Researcher: The target is an Hpt domain-containing protein from Roseobacteraceae: MIDWSHVRQLCLEVGAEDFDEVVELFFDEVADTISRIETLTDLSNLAEDMHFLKGSALSLGFSQMSQLCHEGEKAAEKGESDSVDIDAIIESYTLSKQEFLENYRLKLAA

The starting antibody Fv is: VH: QVQLQESGPGLVKPSETLSLTCSVSGASVKLNIWIWIRQPAGKGLEWIGRFFPFMTAVYNPSLRSRVTMSVDTSKNQFSLKLTSVTAADTAVYYCARVKLNTSEGYGGDYWGQGTLVTVSS VL: DIQMTQSPATLSASVGDRVSITCRASQSVGKRLAWYQQKPGKAPKLLIYKASSLESGVPSRFSGSGSGSEFTLTISSLQPDDFAIYYCQQSTVHTSTFGQGTKVEIK

The predicted pose of the binder on its target:
């Protein structure tokens, strides 16, 4: 579910001593968007939300979430925002976040 | 003490690319969220975008097709590029740091002094 | 896109006056609202964040209130240093918008 080789590369770029703090800030940034789309009734900005979540998912190697957000972005750009499976995106985020937080320190230990 | 300073050319020709750099001291560029704002002479403030390094930047929709932000962690700097400029892009450009303890807002607590960019033939 | 409307556009007042500036959002922004002071030739200075939290080093005569779509900046006793332009800013989620500004000037 998570591309750990990409996560290792990100950790090298950030620096191991700062990585925990960057992870915390990352999820703080994403949480606002996830919370908003959970209750969203005005879909006019959905393409922008999908674009942000796609890039965020790519940054932490959340491959499934990234693909779902990419498909959502394309659908929203075509005026088909109603067809975007927001619940699937939130579920993928929740599962990927849990797997990441439980394992990343172990996976990145040298 | 956090200090930010904008740098770049003061004059840019129409249709070319405006490029600005913000140099940061007293804080790590990779541990903070950064914003660019501009202000045409005698006018209000216009938000350009918000950037956390290693994440996708968020841009003002009216500028999104022409703007990119990037980071150079080795120099502790972040940058703005705005393509295909016109006279309407003439403004004072500011970089700022988002106050990280304000999960209910992304206000700027430290600002650079601003740099005037003029778009003229 | 969220529009921020400030009122009044210009406010004439005397030293010692209590003044208030209102900022309205076209849709709810929760408490994601900041207030800035800007003097000519200077960068904006943060006064209030999270709608009502006073930034460090800002005089206690400044206060912010409101949530959702209507916000107020109050200066309890205007000082000579307070004649400036004031901006509100929302920064929800993926957009940020400033109000058009309120000029506070000497009556």
């Amino acid at each position: 579910m998570i591309d750990w080789s990409h996560v290792r590369q990100l950790c090298l770029e950030v620096g191991a001593e700062d990585f925990d703090e960057v992870v915390e800030l990352f999820f703080d940034e994403v949480a606002d968007t996830i919370s908003r789309i959970e209750t969203l009734t005005d879909l006019s900005n959905l393409a922008e939300d999908m674009h942000f979540l796609k890039g965020s998912a790519l940054s932490l190697g959340f491959s499934q979430m990234s693909q779902l957000c990419h498909e959502g972005e394309k659908a929203a750009e075509k005026g088909e925002s109603d067809s975007v499976d927001i619940d699937a995106i939130i579920e993928s985020y929740t599962l990927s976040k849990q797997e990441f937080l439980e394992n990343y320190r172990l996976k990145l230990a040298a | 003490q956090v200090q930010l300073q904008e740098s770049g050319p003061g004059l840019v020709k129409p249709s070319e690319t405006l490029s600005l750099t913000c140099s940061v001291s007293g804080a790590s560029v990779k541990l903070n969220i950064w914003i660019w704002i501009r202000q045409p002479a005698g006018k209000g403030l216009e938000w350009i975008g918000r950037f956390f390094p290693f994440m996708t930047a968020v841009y003002n929709p009216s500028l999104r097709s022409r703007v990119t932000m990037s980071v150079d962690t080795s120099k502790n700097q972040f940058s703005l590029k705005l393509t295909s400029v016109t006279a309407a892009d003439t403004a004072v450009y500011y970089c700022a740091r988002v106050k990280l303890n304000t999960s209910e807002g992304y206000g700027g607590d430290y600002w650079g002094q601003g740099t005037l960019v003029t778009v003229s033939s | 896109d969220i529009q921020m409307t400030q009122s009044p556009a210009t406010l004439s007042a005397s030293v010692g006056d209590r003044v208030s500036i209102t900022c309205r959002a076209s849709q709810s922004v929760g408490k994601r609202l900041a207030w800035y002071q800007q003097k000519p030739g200077k960068a904006p200075k943060l006064l209030i964040y999270k709608a009502s939290s006073l930034e460090s080093g800002v005089p206690s005569r400044f206060s912010g209130s409101g949530s959702g779509s209507e916000f107020t900046l109050t200066i309890s006793s205007l000082q000579p240093d307070d004649f400036a332009i004031y901006y509100c800013q929302q920064s929800t989620v993926h957009t940020s918008t400033f109000g058009q500004g309120t000029k506070v000037e000497i009556k």

Where do they meet?

Modeller: On a mostly helical surface, where hydrophobic target residues such as V22, L25, F26 and F52 lie among acidic ones, including D18, E21, E29 and D32. Numbering runs sequentially along each chain; binder residues carry VH or VL, and bare residue names are the target's. Every structure and binding outcome here is computed, not measured.

Researcher: The first round is VH F54Y, in CDR-H2. The phenylalanine rests against L10 and V14, and its backbone hydrogen-bonds to S59. What happens?

Modeller: The swap is predicted to be harmless, but no better, so it is not kept. Tyrosine preserves those contacts and adds V22, suggesting room for a hydroxyl.

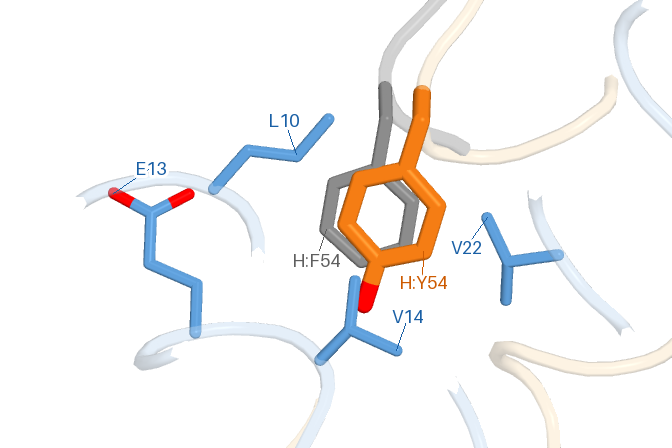
VH F54Y near target L10, V14 and V22, with the old side chain gray, the new one orange and target residues blue. Throughout, dashed lines are the polar contacts of just the one model drawn; the description keeps to bonds found in a majority of the models.

Researcher: What about VH L100R, where the CDR-H3 leucine only grazes L25?

Modeller: That is a predicted gain, and it enters the working design. Arginine forms a salt bridge with E29, so a long, positive side chain probably suits this acidic stretch better.

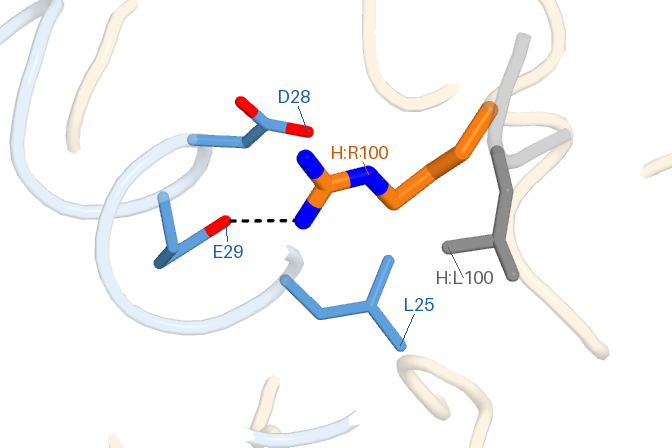
VH L100R near target L25, D28 and E29.

Researcher: Next come VH K30R, L31I and Y106F. The lysine pairs with D18 and hydrogen-bonds to the V14 backbone, the leucine lies against D18 and E21, and the tyrosine brushes E29 and D32.

Modeller: Together they are predicted to be harmful. Arginine keeps both polar bonds, though its packing shifts from D18 to V14, and the other two keep their neighbours. Such similar contacts leave the loss unexplained.

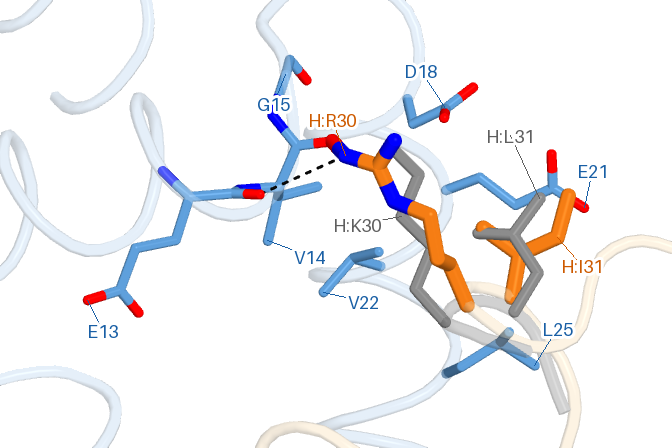
VH K30R and L31I near target V14, D18 and E21.

Researcher: And VH R50Y and F54K with VL R32K? The arginines pair with E29 and D32 respectively, while the phenylalanine contacts L10, E13 and V14.

Modeller: A predicted loss. VL K32 still pairs with D32, but VH Y50 gives up the salt bridge and VH K54 hardly reaches the target. Losing either the charge pair or the aromatic packing could be responsible.

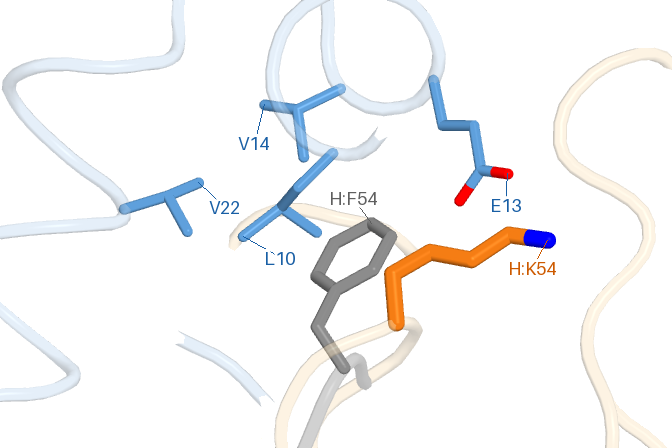
VH F54K near target L10, E13 and V14.

Researcher: How do VH L31N and VL T95L fare? The leucine sits against D18 and E21; the threonine has no stable target contact.

Modeller: The pair is predicted to be harmful. Asparagine hydrogen-bonds to E21 but leaves D18, and VL L95 also makes no lasting contact. The new bond may not repay the lost packing, though neither swap is isolated.

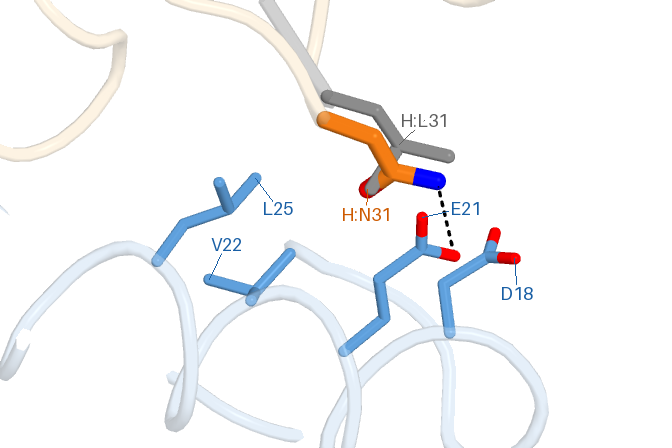
VH L31N near target D18 and E21.

Researcher: VH F54Y comes up again, now with VH R100 present. The ring it replaces touches L10, E13 and V14.

Modeller: Again it is predicted to be harmless, and the working design stands. Tyrosine trades E13 for V22 and keeps the S59 backbone bond, so the rings seem interchangeable.

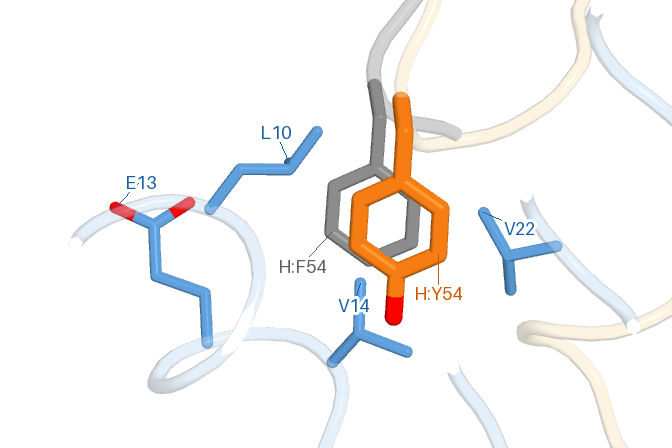
VH F54Y near target L10, E13, V14 and V22.

Researcher: Now take VH I33L and R100L with VL V93P. The isoleucine skims E29, the arginine pairs with it, and the valine meets D32 and T33.

Modeller: This round brings a predicted loss. VH L33 changes little, VH L100 loses the salt bridge, and the proline retains only D32. Undoing the earlier arginine gain is a plausible cause.

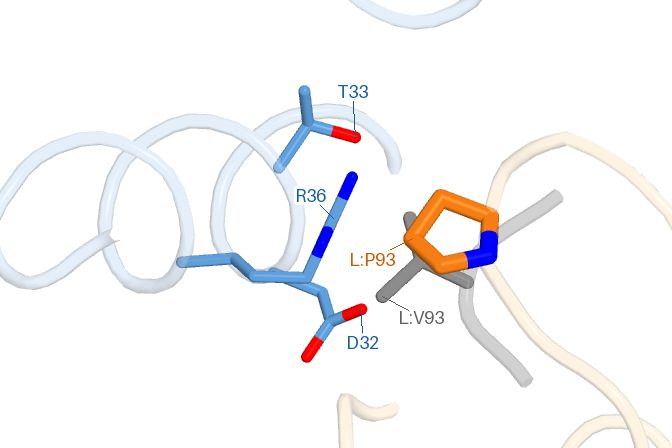
VL V93P near target D32, T33 and R36.

Researcher: Suppose VH R100L and VL V93P come with VH T56E instead? That threonine lightly touches H51, F52, G55 and S56.

Modeller: That set is also predicted to be harmful. Glutamate settles against G55, but the salt bridge and the T33 contact vanish again. The shared swaps may explain both rounds, leaving glutamate's own effect unknown.

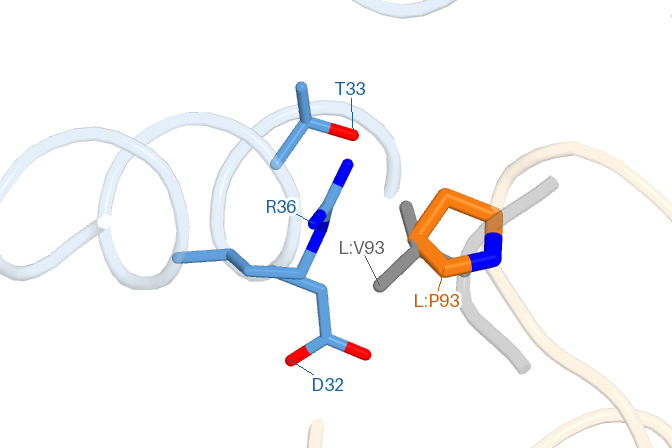
VL V93P near target D32, T33 and R36.

Researcher: What of VH I33F, F54Q and Y106L? The isoleucine and tyrosine sit loosely by E29, the tyrosine also by D32, and the phenylalanine covers L10, E13 and V14.

Modeller: The predicted loss is large. VH F33 reaches L25, but glutamine keeps only L10 and the S59 backbone bond, and VH L106 has no stable contact. VH K30 and VH L31 lose some packing too, so the interface may loosen in several places.

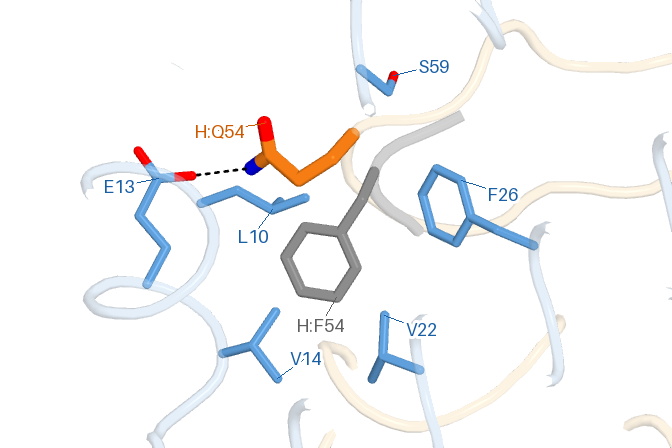
VH F54Q near target L10, V14 and S59.

Researcher: Then VH F54Y is paired with VH T56P, replacing the ring by L10 and V14 and the threonine that skims H51 through S56.

Modeller: This is predicted to be helpful, and both join the working design. Tyrosine again reaches V22, proline nestles against target F52 and G55, and VH M55 gains V30. Since tyrosine alone is neutral, proline probably makes the difference, alone or with it, perhaps by stiffening the loop in a shape that fits.

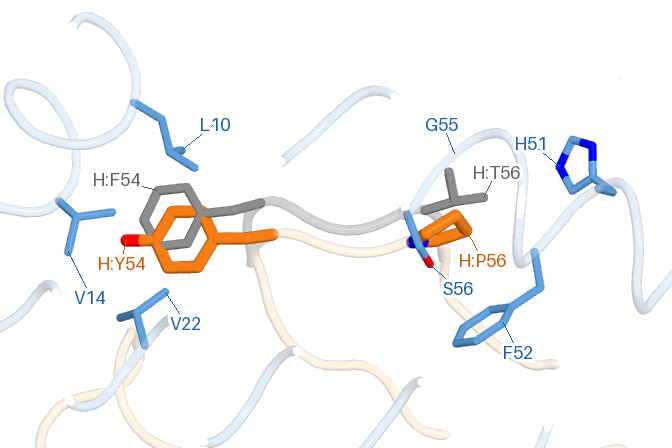
VH F54Y and T56P near target L10, V14, V22, F52 and G55.

Researcher: How about VH L31F and S103G? The leucine contacts D18 and E21, and the serine just reaches D32.

Modeller: They give a large predicted loss. Phenylalanine adds V22 and L25, yet glycine makes no stable contact, VH M55 leaves V30, and VH R100 loses a salt bridge it now has with E21. The bulky ring may displace its neighbours, or glycine may slacken CDR-H3.

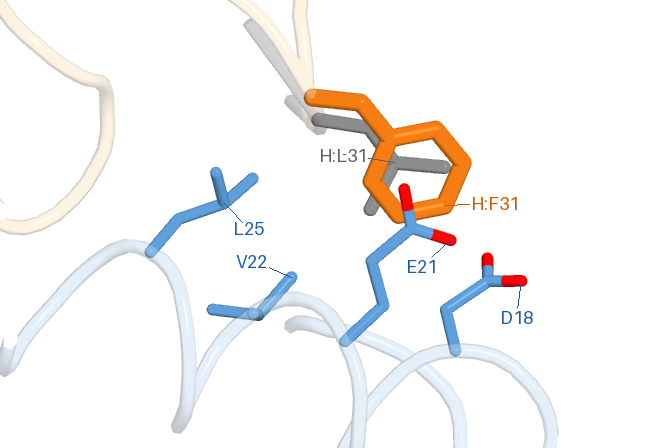
VH L31F near target D18, E21, V22 and L25.

Researcher: Next are VH P53V and M55L with VL T92D. Only the methionine has steady contacts, with target F26, E29, V30 and F52.

Modeller: A predicted gain, so all three are carried forward. Leucine keeps those contacts and adds S56, while VH F52 picks up F26. Its branched shape may fit this hydrophobic patch better, but the other swaps, though still out of contact, could help indirectly.

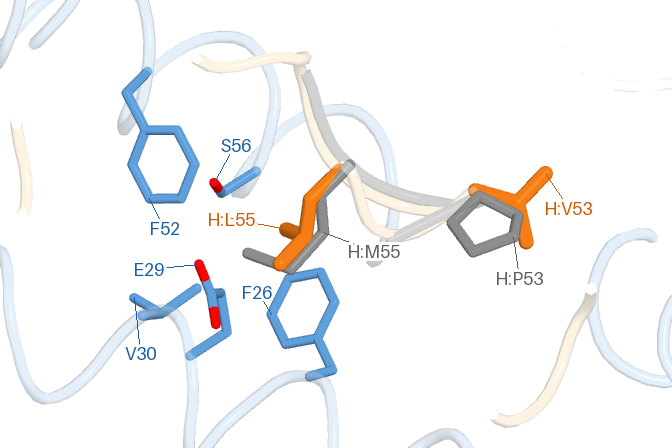
VH M55L and P53V, with target F26, V30, F52 and S56.

Researcher: And VH I33N with VL H94L? The isoleucine grazes E29; the histidine hydrogen-bonds to R36 and D49 and also touches N45 and E48.

Modeller: The combination is predicted to be harmless, without improving the working design, and is dropped. Asparagine gains a hydrogen bond to E29, while leucine gives up the histidine's bonds and lies against target E48, D49 and F52. These changes may offset each other.

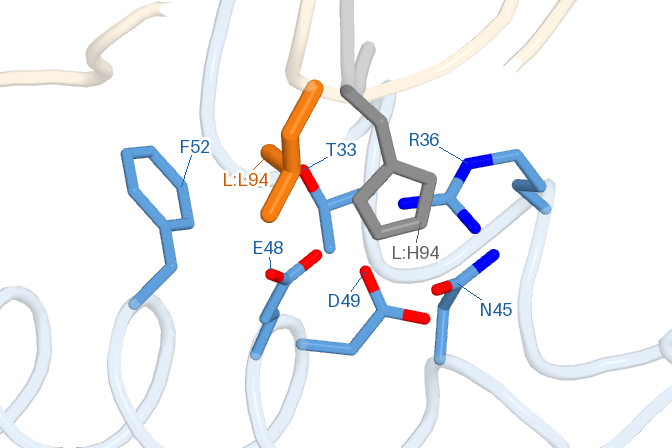
VL H94L near target R36, E48, D49 and F52.

Researcher: What does VH F52G do? That ring lies across V22, L25 and F26.

Modeller: It is predicted to be harmful. Glycine has no side chain to cover the patch, and VH L55 also loses target V30, F52 and S56. The ring probably both buries hydrophobic surface and supports its loop.

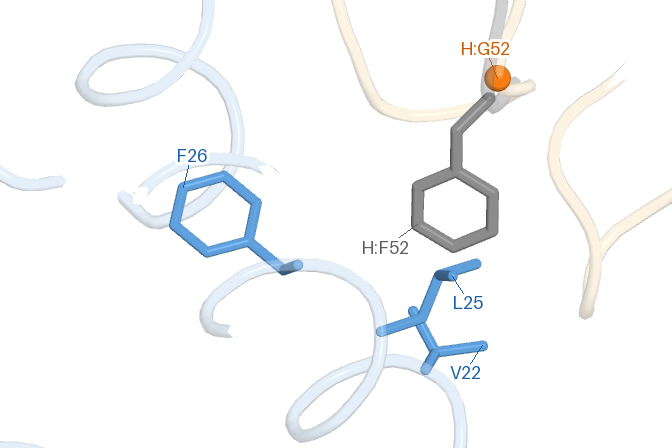
VH F52G near target V22, L25 and F26.

Researcher: Consider VH K30R, R50G and L55R. The lysine holds D18 and the V14 backbone, the arginine pairs with E29, and the leucine fills the patch around F26 and V30.

Modeller: The result is a predicted loss. VH R30 keeps the polar bonds, and VH R55 takes over the E29 salt bridge that glycine cannot make, but loses V30 and S56. VH P56 also slips off target F52. Charge may suit this patch poorly, though the blame cannot be separated.

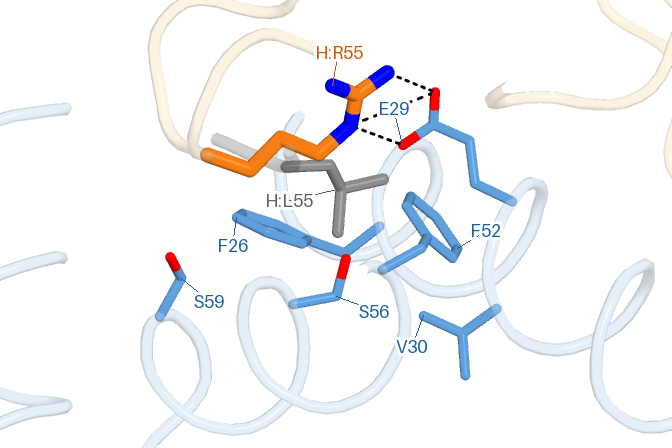
VH L55R near target F26, E29, V30 and F52.

Researcher: And VH P56K, where the proline sits against target F52 and G55?

Modeller: That single swap causes a large predicted loss. Lysine only brushes H51, and VH F52, VH L55 and VH R64 each lose packing. This supports the idea that the compact, rigid proline seats the whole loop.

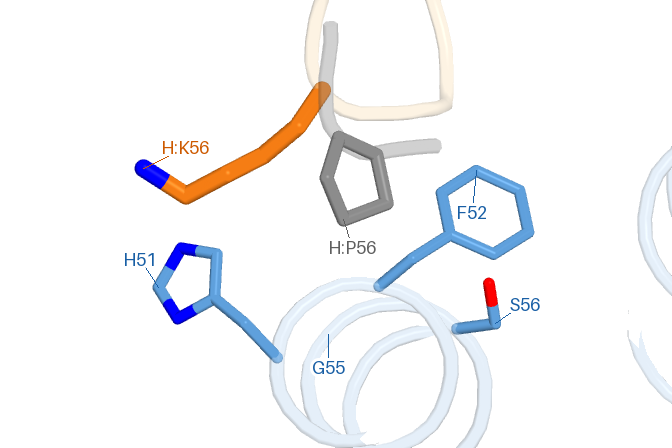
VH P56K near target H51, F52 and G55.

Researcher: Which design comes out best overall?

Modeller: The working design with VH P53V, F54Y, M55L, T56P and L100R plus VL T92D. It is a large predicted gain over the start, with a confidently modelled interface: VH: QVQLQESGPGLVKPSETLSLTCSVSGASVKLNIWIWIRQPAGKGLEWIGRFFVYLPAVYNPSLRSRVTMSVDTSKNQFSLKLTSVTAADTAVYYCARVKRNTSEGYGGDYWGQGTLVTVSS VL: DIQMTQSPATLSASVGDRVSITCRASQSVGKRLAWYQQKPGKAPKLLIYKASSLESGVPSRFSGSGSGSEFTLTISSLQPDDFAIYYCQQSDVHTSTFGQGTKVEIK

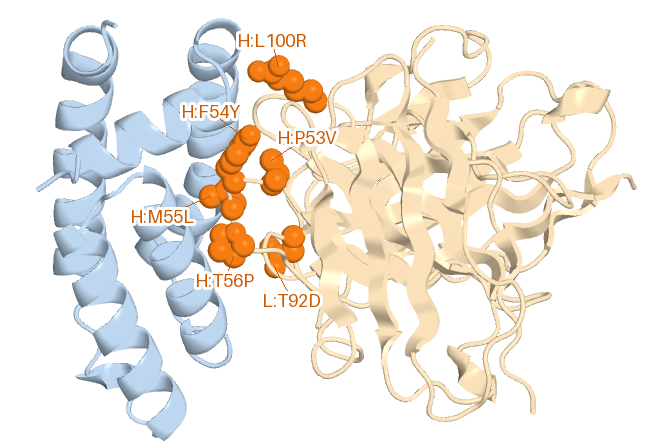
The final complex, with the target pale blue, the binder pale orange and side chains that differ from the start as orange spheres.

Researcher: So what does this target want from a binder?

Modeller: The predictions favor a hydrophobic CDR-H2 surrounded by charge pairs. That means an aromatic VH F52 over V22, L25 and F26, phenylalanine or tyrosine at VH 54 by L10 and V14, leucine at VH 55 by F26 and V30, and proline at VH 56 against target F52 and G55.

Around these, they favor positive side chains facing acids: VH K30 with D18, VH R50 with E29, VH R64 with E48, and VH R100, which pairs with E21 and E24 in the final model. VL H94 bonds to R36 and D49, but appears replaceable, at least alongside VH I33N.

The clearest things to avoid are glycine at VH 52, lysine at VH 56 and leucine at VH 100. Less certainly, because those swaps come in groups, the predictions also disfavor lysine or glutamine at VH 54, arginine at VH 55, and replacing VH L31 or VH R50.